# Design review: a helical minibinder against ribosomal protein uL18

The surface covered by this binder was a set of strands and their flanking loops on bacterial uL18, a protein of the large ribosomal subunit. It mixed aromatic and aliphatic side chains with serines, basic residues and exposed backbone. All structures and binding outcomes described here were computed, not measured.

Target sequence: MPNSIESRLRRARQTRAKIAELKVVRLAIHRSNSHIYAQLIDGSGSKVLASASTLEPELRKELPNGGTVTAAAVVGKRVAEKARGLGIETVAFDRSGFKYHGRVKALADAARENGLKF

Starting binder sequence: PPEDPEFVEARYRRILRTMRHYMRILRRDALFSGSAEVRRSSREGLQLLTEMYRDVRRDFAGFLRRVAQ

Backbone model:
């Protein structure tokens, strides 16, 4: 019975439905082997409020390897700073099906250390 | 333990679909938002998300080649 794939997909749908119902800003992440990208999505899901990633020119200069835990923490700090500039303190974290570990955890921890509540 | 290839493929496809969705939203806002700040930030966000999309597509193509072997 291949229920783990169905379970993961079902949980992701349930999380997104709950976020939309609550109208809270979502901090969503995506990652590749070489980079990590975070974005803030409004409660309706129809607007991208801000983003931060290892692809930004400033961060490319500072972080030659964007696929590291250290680089993920820098992105977490940066997206939290952008959220604060928009007056956003509380978000729902959407890990996009990735485990809360490694780079995903490092991004989340740094975002919390820099003022985001979730 | 290594993740199931079917799960990995489904995750890539979902992530790429989600990225395409937000690229469309950013393009709309870059062109038509009434706020100059939103137009500027949407243009910058669109450029970065497009680069990330290409990077994830490259990873996915590599994954598909390995699975086909």
């Amino acid at each position: 019975m291949p229920n783990s794939i169905e379970s993961r997909l079902r949980r992701a749908r349930q999380t997104r439905a709950k976020i939309a119902e609550l109208k809270v800003v979502r901090l969503a992440i995506h990652r590749s082997n070489s980079h990590i990208y975070a974005q803030l999505i409004d409660g309706s899901g129809s607007k991208v409020l801000a983003s931060a990633s290892t692809l930004e020119p400033e961060l490319r200069k500072e972080l030659p390897n964007g696929g590291t835990v250290t680089a993920a923490a820098v992105v977490g700090k940066r997206v939290a700073e952008k959220a604060r500039g928009l007056g956003i303190e509380t978000v729902a974290f959407d890990r996009s099906g990735f485990k809360y570990h490694g780079r995903v955890k490092a991004l989340a921890d740094a975002a919390r250390e820099n003022g985001l509540k979730f | 333990p290594p993740e199931d290839p079917e799960f990995v493929e489904a995750r890539y496809r979902r992530i790429l679909r989600t990225m395409r969705h937000y690229m469309r939203i950013l393009r709309r806002d870059a062109l038509f938002s009434g706020s100059a700040e939103v137009r500027r930030s949407s243009r910058e966000g669109l450029q970065l998300l497009t680069e990330m999309y290409r990077d994830v597509r490259r990873d996915f193509a590599g994954f598909l080649r390995r699975v086909a072997q």

The 69-residue binder laid two helices on this surface. Helix 1 ran from target F98 past H30 to V48 and S46, while helix 2 covered target Y37, L55 and the region around S32. Each candidate was compared with the parent sequence, meaning the best design at that point, and a change was carried forward only where stated. All changes were in the binder.

## 1. Y22N

Y22, in helix 1, hydrogen-bonded to target R26 and rested against I41 and V48. The predicted interaction of the Y22N variant lost much of the parent sequence's strength. No reliable pose emerged. Asparagine was probably too short and polar to replace the ring over that hydrophobic pair.

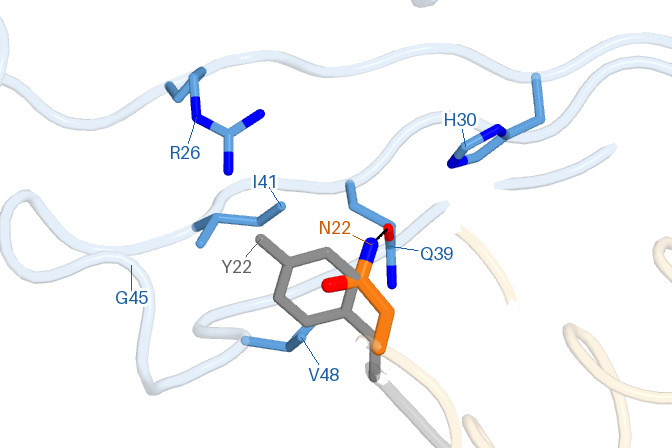
Y22N near target R26, I41 and V48, with the old side chain in gray, the new one in orange and target residues in blue. These views use one predicted model apiece and draw its polar contacts as dashes; the discussion ignores those that don't recur across predictions.

## 2. Y22E

Y22E put an acid in place of the same tyrosine, beside target R26, I41 and V48. Applied to the parent sequence, it strongly disfavored predicted binding. The binder could not be placed with confidence, suggesting that any attraction to the arginine could not repay the lost aromatic packing.

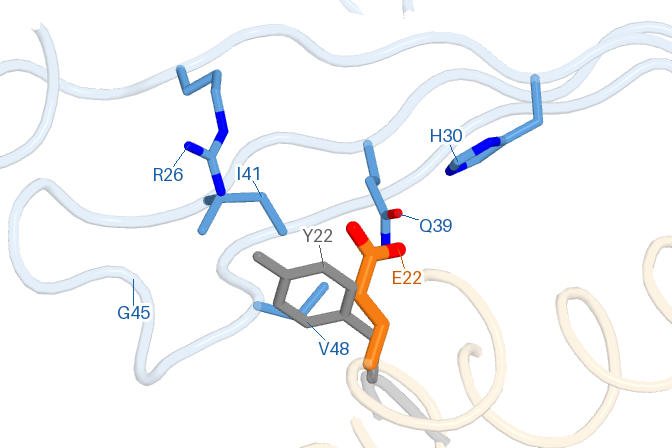
Y22E, laid onto the parent's pose, with target R26, I41 and V48.

## 3. I25W

I25W enlarged a helix 1 residue that leaned on target S46. With this change, the binder's predicted affinity fell sharply. Its placement became uncertain, perhaps because the bulky indole did not fit against the loop.

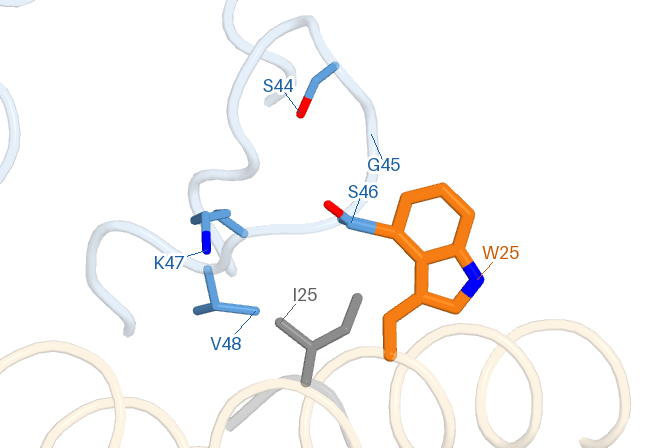
I25W beside target S44 through V48.

## 4. M19H

M19H altered the helix 1 methionine lying against target H30. The variant's modelled interaction was far weaker than the parent's. There was no dependable pose to inspect, but a rigid, polar imidazole may have been a poor substitute for a flexible, nonpolar chain.

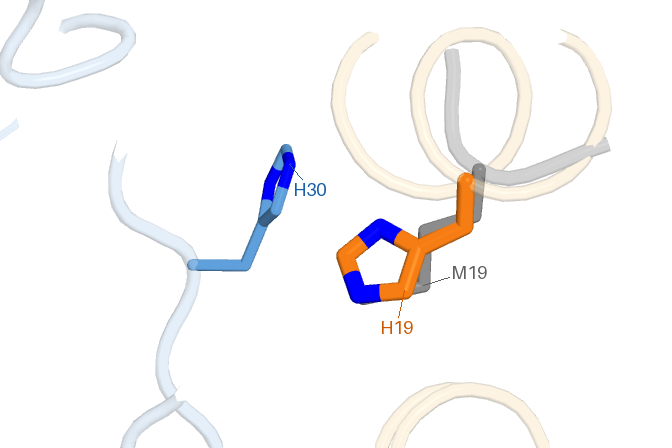
M19H, overlaid on the parent's pose, with target H30.

## 5. D29Q

D29Q replaced a helix 1 aspartate that had no lasting contact with the target. The change favored predicted binding and was carried forward. Q29 hydrogen-bonded to the backbone of target V48, and binder I25 gained contact with target K47. Glutamine's extra reach and its ability to donate a hydrogen bond were the likely advantages.

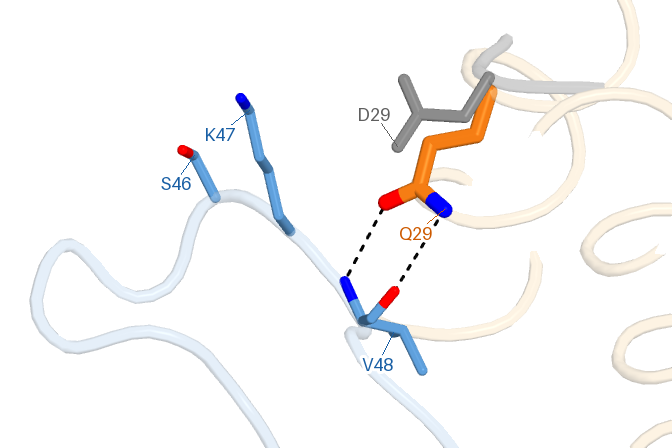
D29Q with target S46, K47 and V48.

## 6. Y22K

Y22K replaced the tyrosine, which in this parent bonded to target R26 and touched Q39 and I41. Computed affinity dropped steeply. K22 turned to target H30, D94 and S96, forming a salt bridge with the aspartate. Other contacts appeared, but binder I25, R28 and Q29 lost links to target S46 through V48. The binder seemingly shifted once the aromatic anchor was gone.

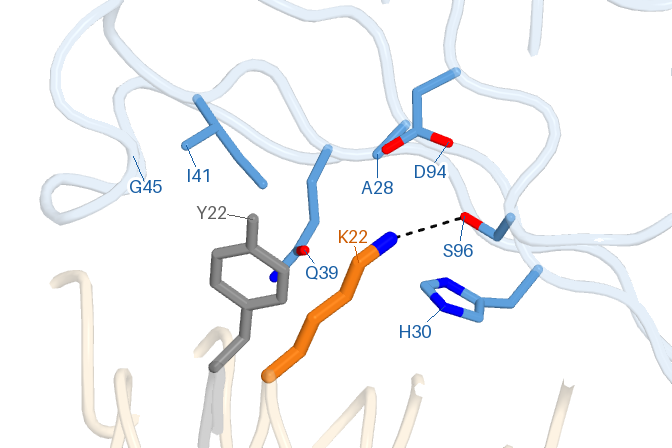
Y22K among target H30, Q39, I41, D94 and S96.

## 7. D55E

D55E lengthened a helix 2 aspartate that touched and hydrogen-bonded to target S32. The predicted interaction lost strength against the parent sequence. E55 kept those contacts and added bonds to the backbone of target N33 and S34, while binder R28 lost its bond to target S46. The local contacts did not explain the decline.

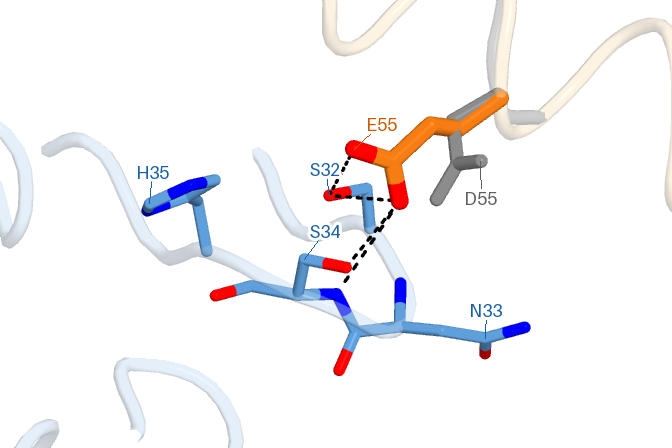
D55E with target S32 through H35, the parent laid onto the new pose.

## 8. R11V

R11V shortened a helix 1 residue resting on target G97. It heavily disfavored modelled binding. V11 still touched that glycine, but binder Y22, R28 and V56 lost contacts with target Q39, S46 and S32, respectively. Such scattered losses suggested altered seating, possibly because valine suits a helix less well than arginine.

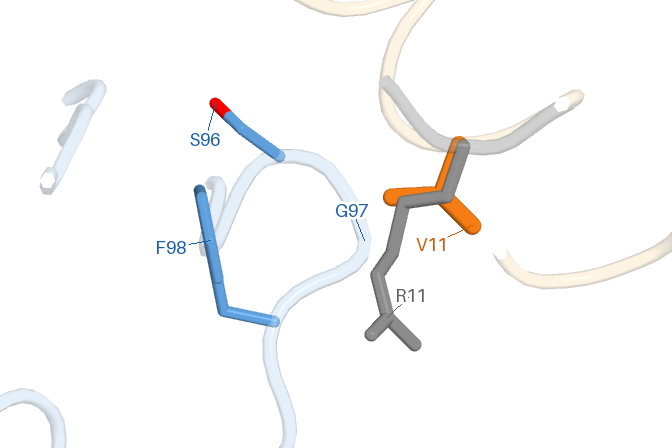
R11V next to target S96, G97 and F98.

## 9. I25W

I25W was applied to the parent carrying Q29, in which the isoleucine touched both target S46 and K47. Expected affinity again fell a long way. No trustworthy pose was found, reinforcing the inference that this site had too little room for tryptophan.

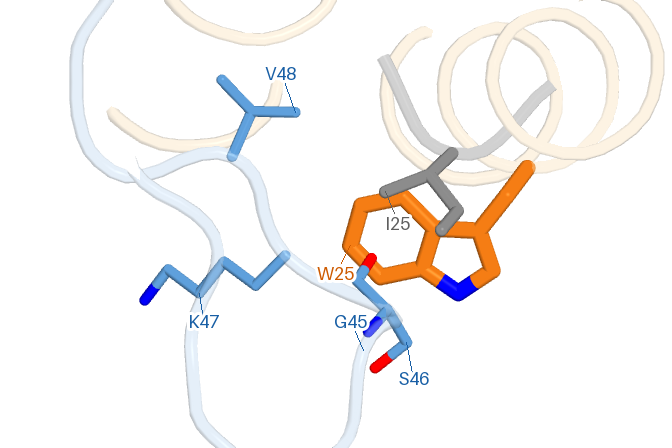
I25W alongside target G45 through V48.

## 10. Q29I

Q29I placed a branched hydrocarbon where glutamine bonded to the backbone of target V48. The computed interaction was much weaker than the parent's, and the pose was unresolved. An isoleucine side chain cannot hydrogen-bond, which probably accounted for part of the loss.

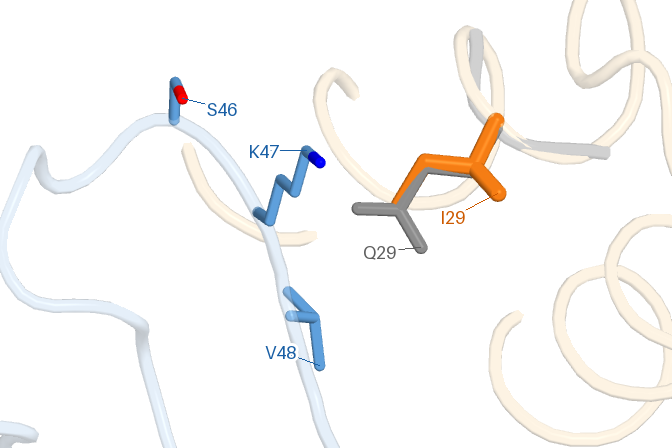
Q29I, superimposed on the parent's pose, with target S46, K47 and V48.

## 11. G45M

G45M added a side chain to a helix 2 glycine that only grazed target Y37. It favored predicted binding and joined the parent sequence. M45 settled against target V48, A50 and S51, while binder V56 left target S32. Either the added packing or a helix steadied by the removal of glycine could have been responsible.

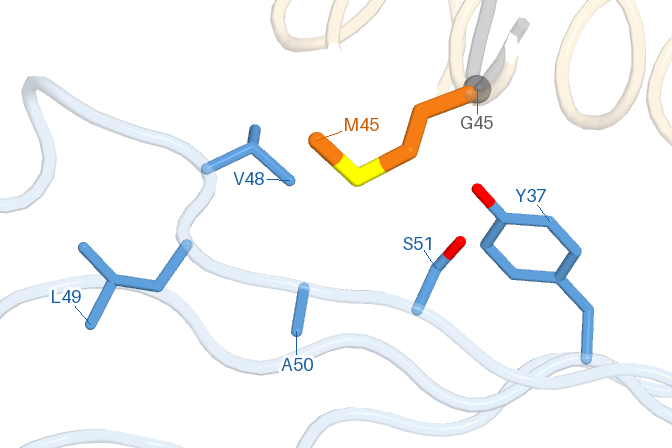
G45M with target Y37 and V48 through S51.

## 12. M52L

M52L changed a helix 2 residue spanning target H30, R31, S32, H35, Y37 and L55. Predicted affinity was roughly preserved, and the parent kept methionine. L52 reached only target H30, Y37 and L55, with some contacts shifting elsewhere. Nonpolar cover of those residues appeared to be sufficient.

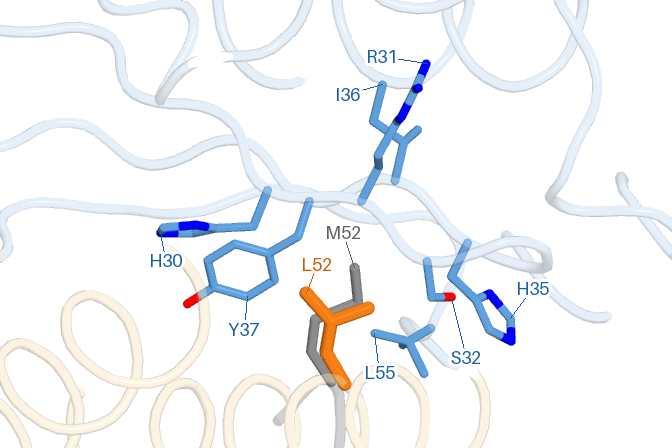
M52L amid target H30, S32, H35, Y37 and L55.

## 13. E3D

E3D shortened an acid in the binder's N-terminal loop that brushed target K99. The variant kept about the parent's modelled strength and was not adopted. D3 was just as marginal a partner for the lysine, so side-chain length probably mattered little here.

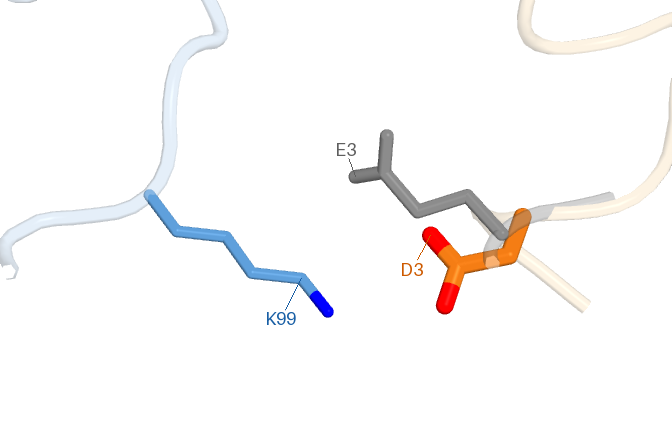
E3D near target K99.

## 14. I15N

I15N put a polar amide in helix 1 where isoleucine lay against target H30 and F98. It favored computed binding and was retained. N15 hydrogen-bonded to the backbone of target S96, and binder V56 replaced D59 in packing against target S32. The exposed loop backbone may have suited a small polar neighbor better than a hydrophobic one.

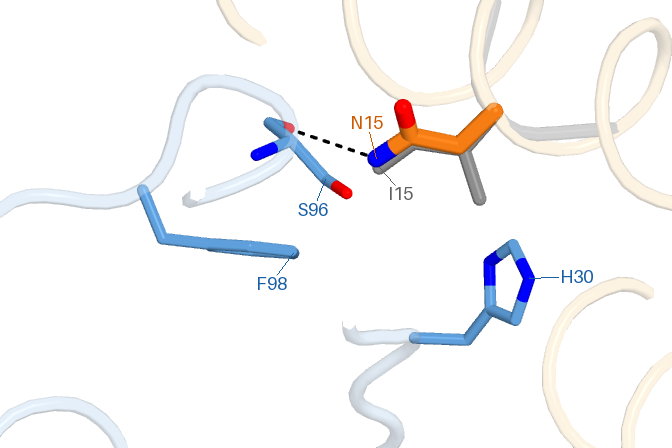
I15N with target H30, S96 and F98.

## 15. T18H

T18H exchanged a helix 1 threonine that touched target H30. Expected affinity held about level, and threonine stayed. H18 made no persistent target contact, implying that the original one contributed little.

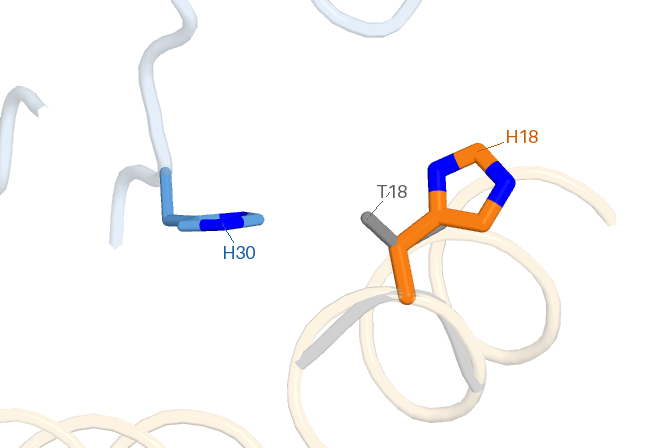
T18H beside target H30.

## 16. E51D

E51D shortened the helix 2 glutamate that formed a salt bridge with target R60. The predicted interaction kept roughly the strength of the parent, which stood unchanged. D51 lost the bridge and merely skimmed target L55. The ion pair was apparently dispensable, as solvent-exposed ones often are.

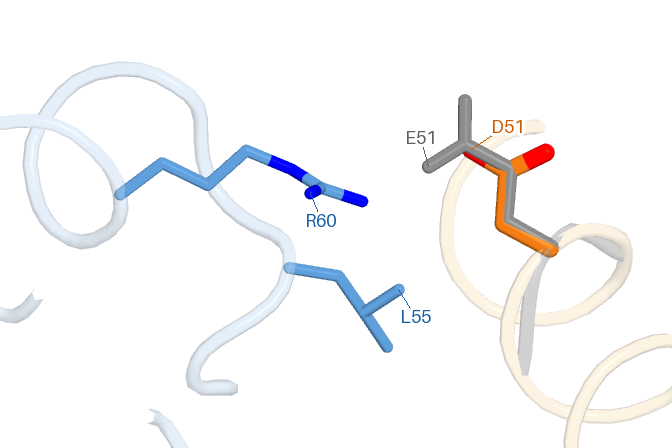
E51D with target L55 and R60.

## 17. M45A

M45A trimmed the methionine covering target V48, A50 and S51. It was predicted to be about neutral for binding, so methionine remained. The A45 backbone hydrogen-bonded to target Y37. Since alanine served as well, the earlier gain may have owed more to replacing glycine than to methionine's packing. Binder N15 also lost its bond to target S96, casting doubt on that bond as the sole explanation for I15N.

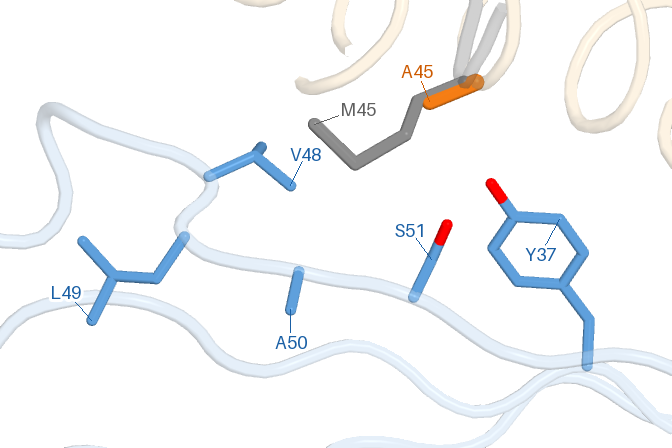
M45A near target Y37 and V48 through S51.

## 18. D55F

D55F substituted an aromatic ring for the aspartate bonded to target S32. Modelled affinity was essentially preserved, and the change was not kept. F55 lay against target H35 and L55, where nonpolar packing plausibly offset the lost hydrogen bond.

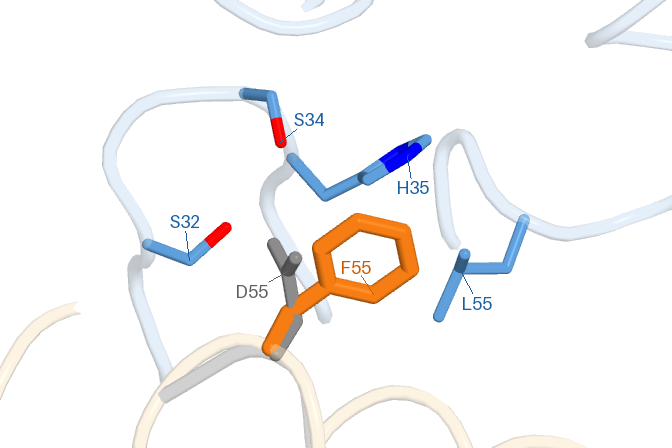
D55F with target S32, S34, H35 and L55.

## The best design and what the predictions favored

The best design was candidate 14, carrying I15N/D29Q/G45M, and its predicted binding ranked far above that of the start.

Final sequence: PPEDPEFVEARYRRNLRTMRHYMRILRRQALFSGSAEVRRSSREMLQLLTEMYRDVRRDFAGFLRRVAQ

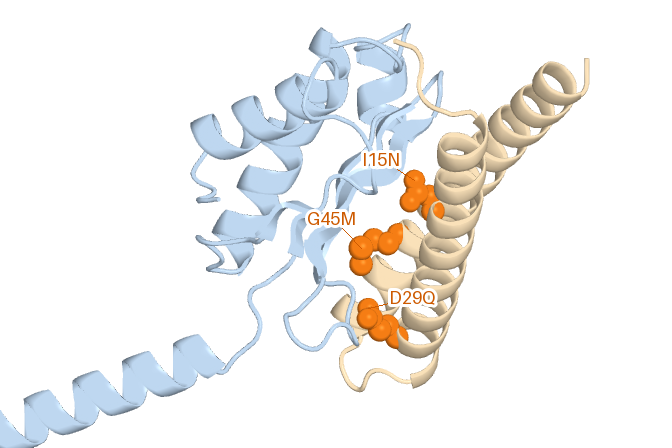
The final complex, with the target in pale blue, the binder in pale orange and the side chains that differ from the start as orange spheres.

On helix 1, the predictions favored tyrosine at 22 over target I41 and V48, methionine at 19 against target H30, a compact isoleucine at 25 beside target S46 and K47, and arginine at 11 by target G97. Around that hydrophobic center they favored neutral amides facing backbone: binder N15 toward target S96, and binder Q29 toward target V48.

On helix 2, they favored a helix-forming residue at 45, whether methionine or alanine, and methionine or leucine at 52 over target H30, Y37 and L55. Position 55 accepted aspartate or phenylalanine, and positions 3, 18 and 51 each tolerated the one alternative tried. Binder L26, L48, L49, V56 and D59 also touched the target but were never varied.

The predictions argued against asparagine or a charged residue at 22, histidine at 19, tryptophan at 25, valine at 11, isoleucine at 29, glycine at 45 and glutamate at 55.